Shaping a minibinder for ribosomal protein uL22

How can a small helical protein cover an oily patch that has charges at both ends? This site on uL22, a large ribosomal subunit protein from Verrucomicrobiae, offered leucine, isoleucine, tyrosine and proline between glutamates and arginines.

Target sequence: MEVQAVTKNVRIAPRKAREVMRQISGLPVEEAQALLQYIPRKAARLIFKTLKSAVANAEDQARVGNLNLNTAKLRVSRAEIGAGIAIKRMRTRARGAASVIKKRTSHISIVVSDDANSSREPQSKSKSTSKSKSAAKAKAKAKA

Starting binder, 64 residues: DFEFDYEFYAEFFDYYEREAIRFMRRAIRRLRREGIDINSPEFRRRVYREFYRFMYEFLAEEEQ

Predicted complex (target, then binder):
Amino acid sequence: MEVQAVTKNVRIAPRKAREVMRQISGLPVEEAQALLQYIPRKAARLIFKTLKSAVANAEDQARVGNLNLNTAKLRVSRAEIGAGIAIKRMRTRARGAASVIKKRTSHISIVVSDDANSSREPQSKSKSTSKSKSAAKAKAKAKA
Amino acid sequence: DFEFDYEFYAEFFDYYEREAIRFMRRAIRRLRREGIDINSPEFRRRVYREFYRFMYEFLAEEEQ
Repeated sequence: MEVQAVTKNVRIAPRKAREVMRQISGLPVEEAQALLQYIPRKAARLIFKTLKSAVANAEDQARVGNLNLNTAKLRVSRAEIGAGIAIKRMRTRARGAASVIKKRTSHISIVVSDDANSSREPQSKSKSTSKSKSAAKAKAKAKA
Repeated sequence: DFEFDYEFYAEFFDYYEREAIRFMRRAIRRLRREGIDINSPEFRRRVYREFYRFMYEFLAEEEQ
């Protein structure tokens, strides 16, 4: 079972949201929910709401299909932040010139699954990038 | 419960976000393995108490 929830155009910058989202990817849903409650970030609260929706969707899908869902077996199989629309605001500068500020938004997409392998696309043809120009190479030199 | 200094807590996250989140993830996983109910007040109290100790120990090492 793999179930998604998406919240579009959430009033949070994608960079800030991605910082939190990286921390919950792959975690059991119960641990992810707990972690998000301890993080003192607006993004954590917004992501928590979408995660709750994904879990509720999974429970609803199981009820409709007469399936036994064990919430303890659900994990965050995918957690992604997309760039949403930018909201433009006019602001008058002190010299009377107008300027535009952009308020960024994000799309929060969370997939929960009780099948740990279903979200694993072949992410990678990527070889271990840590071998060539990664932080790990820099770290090895510092250690020496 | 003591009055939790939320401003200090939030400020620590602002400066040392990676370290703070790493500690939180490890603490949550460990306490769950110990069998403490993740939704219980005891779990919450243990996480905050251990995190506070971590913050002060971390900052003391930074001053050395």

The binder's first helix lay against target P40 and R41, its second crossed target Q23, L35 and E31, and its third met target Y38. Nothing was tested at the bench: the structures and all effects on binding are model predictions. Each mutant was compared with the template, the best binder up to that point.

1. The first mutant changed R to H at position 32, where the arginine formed salt bridges with target E30 and E31. The predicted effect was positive, and this became the template. H32 packed against and hydrogen-bonded to target E31, while binder R25 gained contact with target L27. A compact polar ring may suit this edge, though the contacts do not show why it beat the salt bridges.

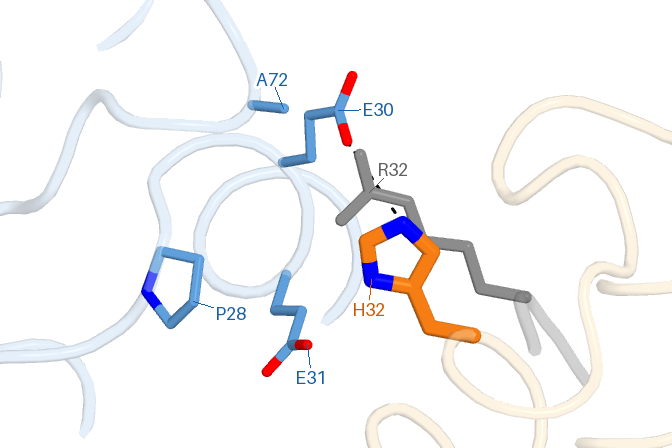
R to H at position 32 near target E30 and E31, with the old side chain gray, the new one orange and target residues blue. Throughout, dashed lines are the polar contacts of just the one model drawn; only those that persist from model to model count as bonds in the text.

2. Next came R to I at position 22 and A to L at 27, two second-helix positions without steady target contacts. The pair was predicted to be helpful and was kept. Binder I22 only grazed target Q23 and binder L27 made no lasting contact, leaving the gain unexplained.

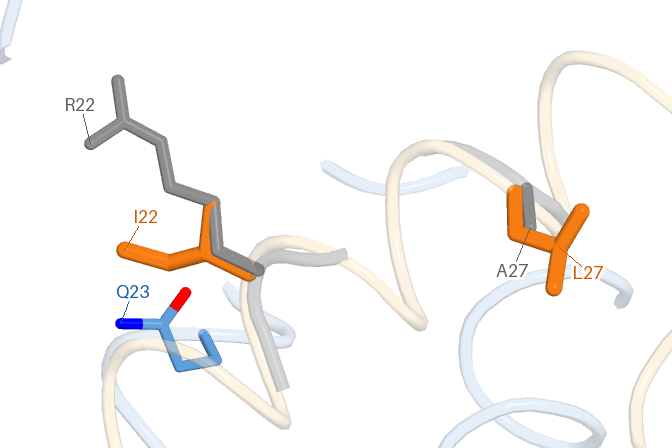
Replacements at 22 and 27 near target Q23, with the old binder laid onto the new pose.

3. This mutant combined Y to E at position 9, F to M at 13 and R to K at 25. Y9 had hydrogen-bonded to the backbone of target Y38, both rings had rested on target P40, and R25 had hydrogen-bonded to target Q23. The predicted effect was strongly negative. The pose shifted and binder E9 and M13 lost steady contact, although K25 still reached target Q23. Removing both rings probably loosened the first helix.

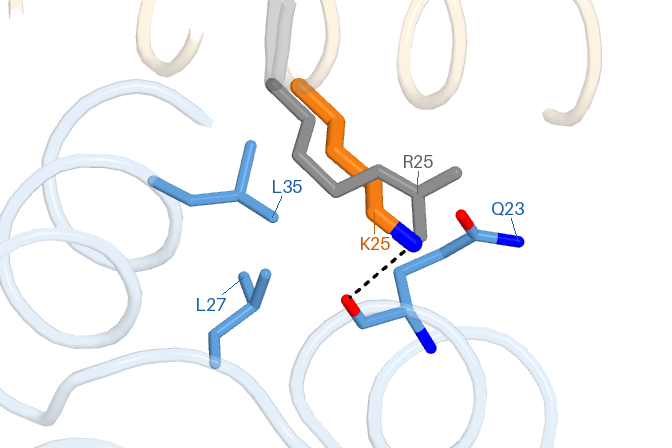
R to K at position 25, with target Q23, L27 and L35.

4. D to N at position 14 came with Y to F at 15. D14 had formed a salt bridge with target R41, while Y15 had no steady partner. The replacements were predicted to be harmless but no improvement, so the template stayed. Neutral N14 scarcely reached target R41, suggesting that this bridge was dispensable.

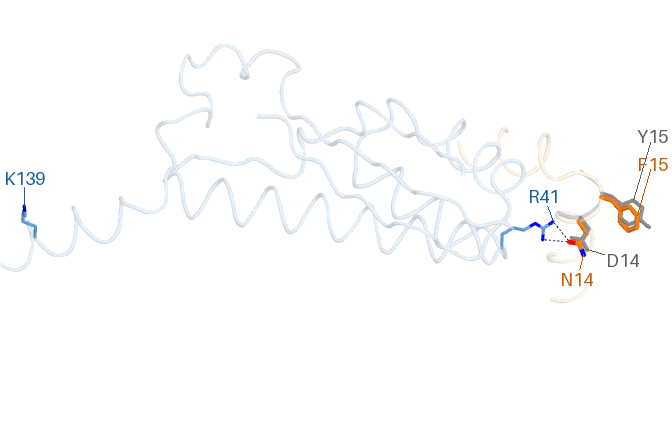
Replacements at 14 and 15, with target R41 and K139.

5. E to Q at position 7, away from the interface, accompanied D to W at 14, the partner of target R41. The predicted effect was again neutral, and neither was kept. W14 merely brushed the arginine. Binder E17 also paired with target R41 in the template, which may explain the tolerance.

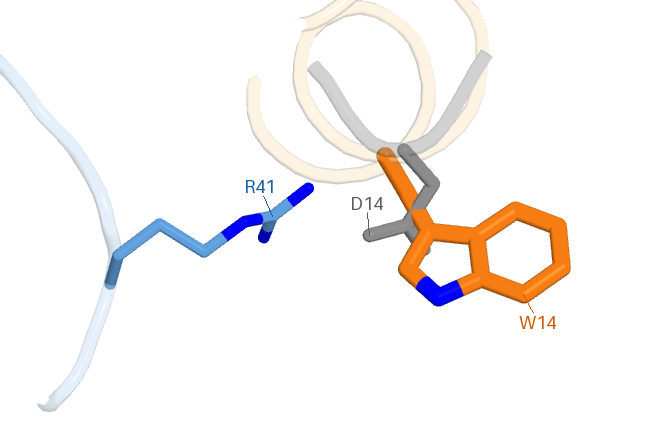
D to W at position 14, beside target R41.

6. Here the replacements were Y to Q at position 9 and F to M at 43. Y9 had engaged target Y38 and P40, whereas F43 had only skimmed target Y38. This mutant was predicted to be harmful. Both new residues made faint contact, and binder E17 lost its bridge to target R41. Glutamine can hydrogen-bond, but probably could not supply the ring's reach and flat surface.

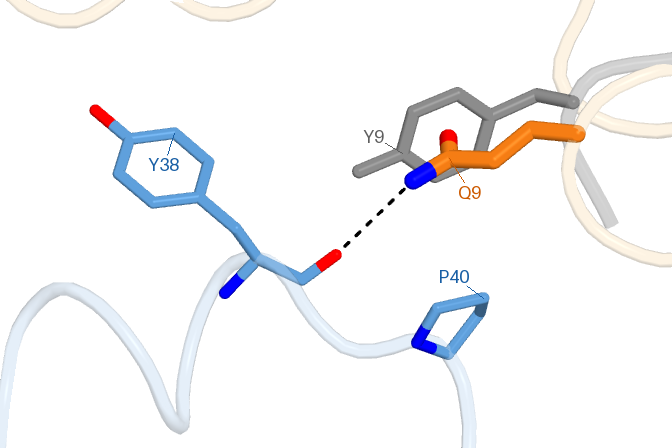
Y to Q at position 9, with target Y38 and P40.

7. This mutant carried F to G at position 4, I to L at 21 and I to T at 38. F4 had no steady contact, I21 lay on target Q23, L35 and I39, and binder I38 touched target E30, E31 and A34 from a loop. The predicted effect was positive, giving a new template. L21 exchanged target L35 for E19, and T38 retained only target A34. Leucine favors helices and threonine may suit acidic surroundings, but no single replacement could be credited.

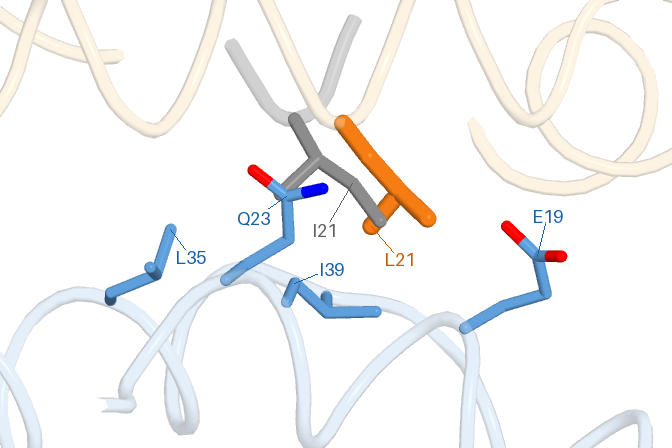
I to L at position 21, among target E19, Q23, L35 and I39.

8. Y to M at position 9 joined T to A at 38 and R to L at 44. Y9 had held target Y38 and P40, T38 had touched target A34, and R44 had lain against target Y38. Together they were predicted to be very harmful. M9 still covered target P40 but lacked the hydrogen bond, and A38 and L44 hardly met their partners. A weaker hold around target Y38 was a plausible cause.

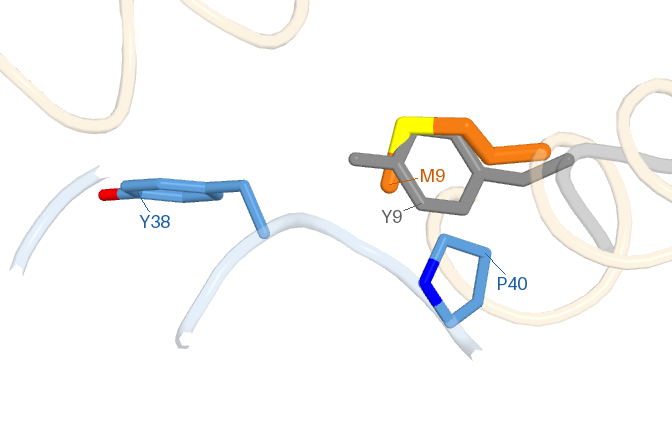
Y to M at position 9, beside target Y38 and P40.

9. The replacements were F to P at position 2, E to R at 11 and M to L at 24. Only M24 had steady contacts, with target L35 and Y38. Predicted to be helpful, all three entered the template. L24 kept both partners, while binder R25, I28 and R29 picked up target L27, A34 and E31, respectively. The less flexible leucine may have seated the helix better, though the other replacements could have contributed.

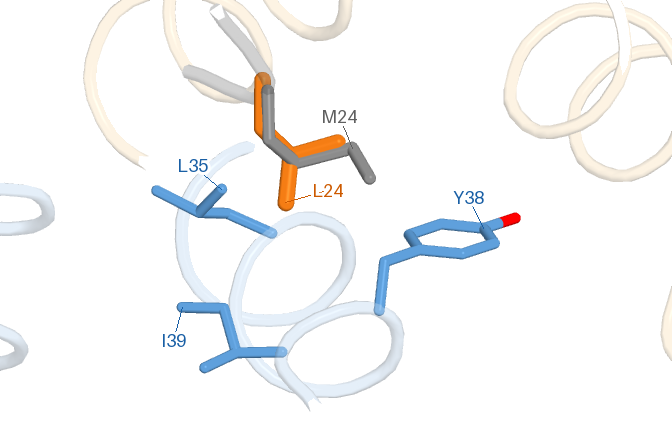
M to L at position 24, with target L35, Y38 and I39.

10. F to L at position 13 was made alone. The ring had spanned target I39 and P40, and its backbone had hydrogen-bonded to target R41. The predicted effect was negative. L13 preserved the hydrogen bond and the proline contact but lost target I39, so it was probably too small to cover both residues.

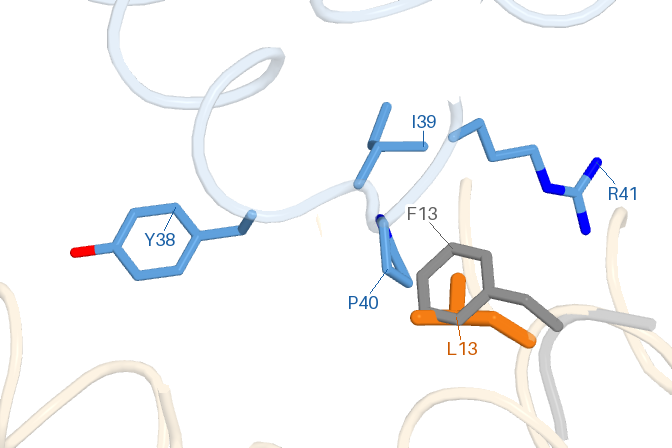
F to L at position 13, with target Y38, I39, P40 and R41.

11. Three aromatic replacements came together: E to Y at position 17, L to F at 21 and F to Y at 43. E17 had paired with target R41, L21 had touched target E19, Q23 and I39, and F43 now rested on target A34. The prediction was strongly negative. Y17 packed on target E19 with no salt bridge, F21 lost that glutamate, and binder R25 let go of target Q23. Y43 added target Y38, but lost charge pairing and crowding along the second helix may have outweighed it.

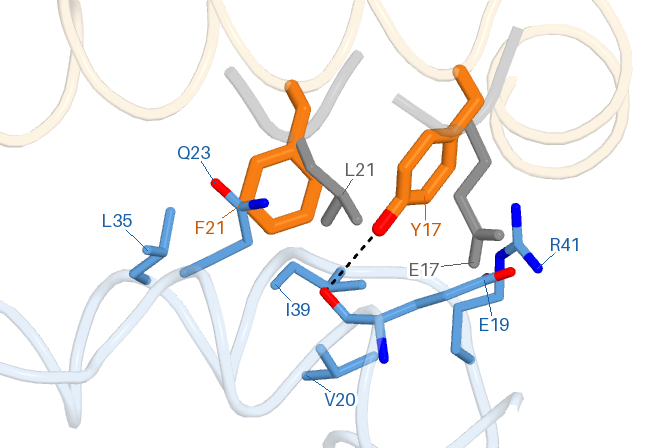
Replacements at 17 and 21, with target E19, Q23, I39 and R41.

12. A to T at position 10 altered a small residue sitting on target P40. It was predicted to be harmless, without benefit, and A10 stayed. T10 only brushed target P40 and R41, so its extra bulk apparently found little to grip.

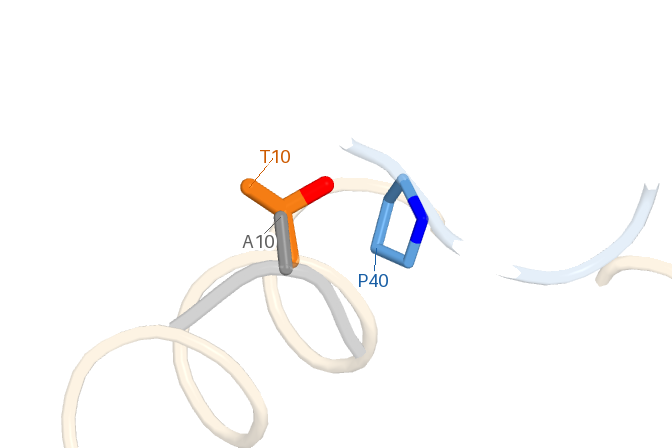
A to T at position 10, beside target P40.

13. This mutant had Y to D at position 9, I to F at 28 and Y to N at 48. Both tyrosines had contacted target Y38, and I28 had nestled among target E31, A34, L35 and Y38. The predicted effect was severely negative. No reliable pose emerged, so new contacts could not be read. Removing two rings while enlarging a central residue may have spoiled the fit.

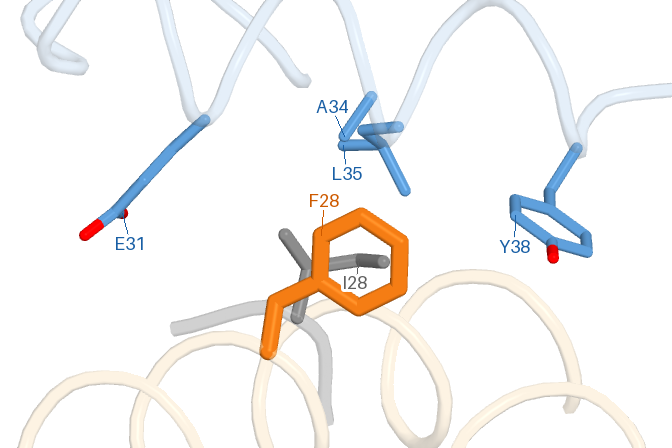
I to F at position 28, with target E31, A34, L35 and Y38.

14. D to G at position 14 was combined with L to M at 21 and Y to D at 48. The old residues had met target R41, the target E19, Q23 and I39 cluster, and target Y38, respectively. The set was predicted to be harmful. M21 lost target E19, and G14 and D48 barely reached their partners. Since position 14 had tolerated losing its charge, likelier causes were glycine's helix-weakening flexibility or the changed packing at 21 and 48.

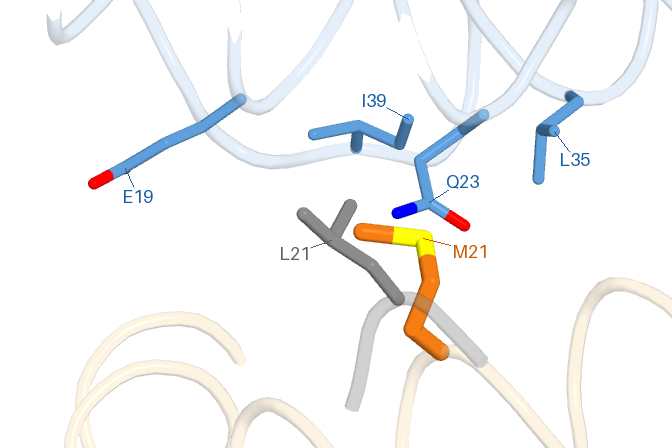
L to M at position 21, among target E19, Q23, L35 and I39.

15. Y to K at position 9 came with F to Y at 13 and R to A at 25. The rings had covered target P40, and R25 had hydrogen-bonded to target Q23 while lying across target L27 and L35. A large negative effect was predicted. Y13 kept the old contacts and added packing on target R41, but K9 and A25 made only glancing contact, making them the likelier causes.

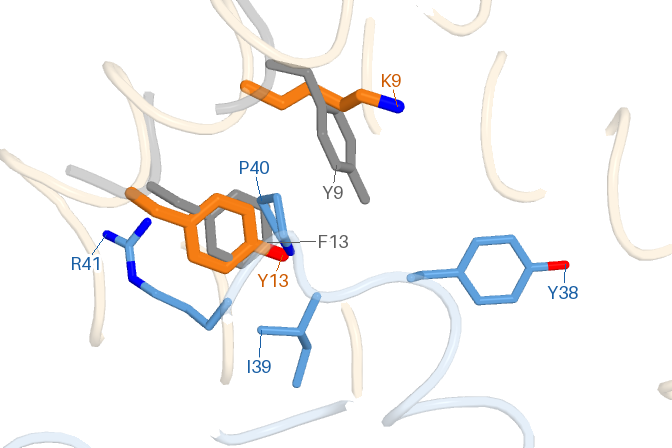
Replacements at 9 and 13, with target Y38, I39, P40 and R41.

16. This mutant changed I to L at position 28, R to N at 29 and H to K at 32. All three had packed on target E31, with R29 adding a salt bridge and H32 hydrogen-bonding to target E30 and E31. They were predicted to be highly harmful. L28 lost target E31, N29 barely reached it, and K32 bridged only to target E30. One new ion pair apparently could not make up for uncovering that glutamate.

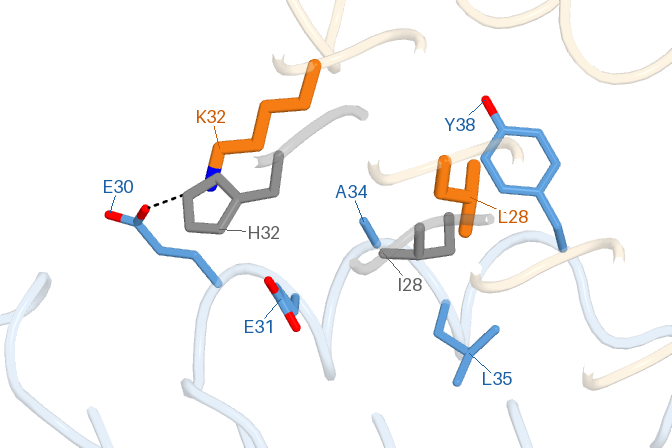
Replacements at 28 and 32, with target E30, E31, A34, L35 and Y38.

The best design was mutant 9, which also carried the replacements from mutants 1, 2 and 7. It was predicted to bind far better than the start, with a confidently modelled interface.

Final sequence: DPEGDYEFYARFFDYYEREALIFLRRLIRRLHREGIDTNSPEFRRRVYREFYRFMYEFLAEEEQ

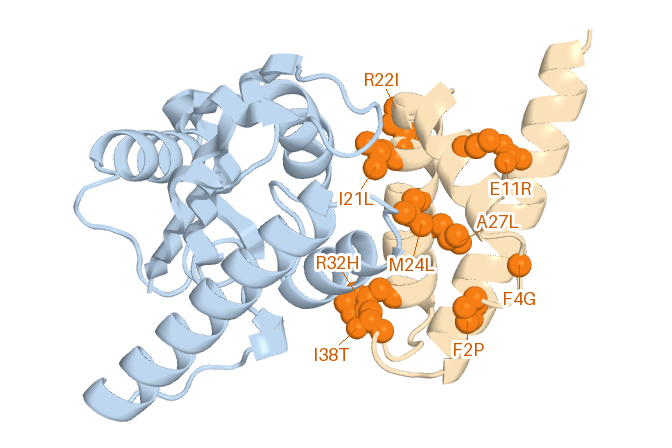
The final complex, with the target pale blue, the binder pale orange and side chains that differ from the start as orange spheres.

For this target, the predictions favored aromatic rings at binder positions 9 and 13, covering target I39 and P40 between them, with a tyrosine at 9 to reach the backbone of target Y38. They favored an aliphatic center of binder L21, L24 and I28, and binder R44, V47 and Y48 against target Y38. At the edges, the preferred design used E17 for target R41, R25 for target Q23, and R29 and H32 for target E31. Binder positions 10 and 14 allowed some variation.

The predictions argued against leucine at 13 and against combinations that removed Y9, put rings at 21 or 28, or stripped the contacts around target Q23, E31 or Y38. Only the first of these warnings rested on a lone replacement, so the others apply less surely to any one position.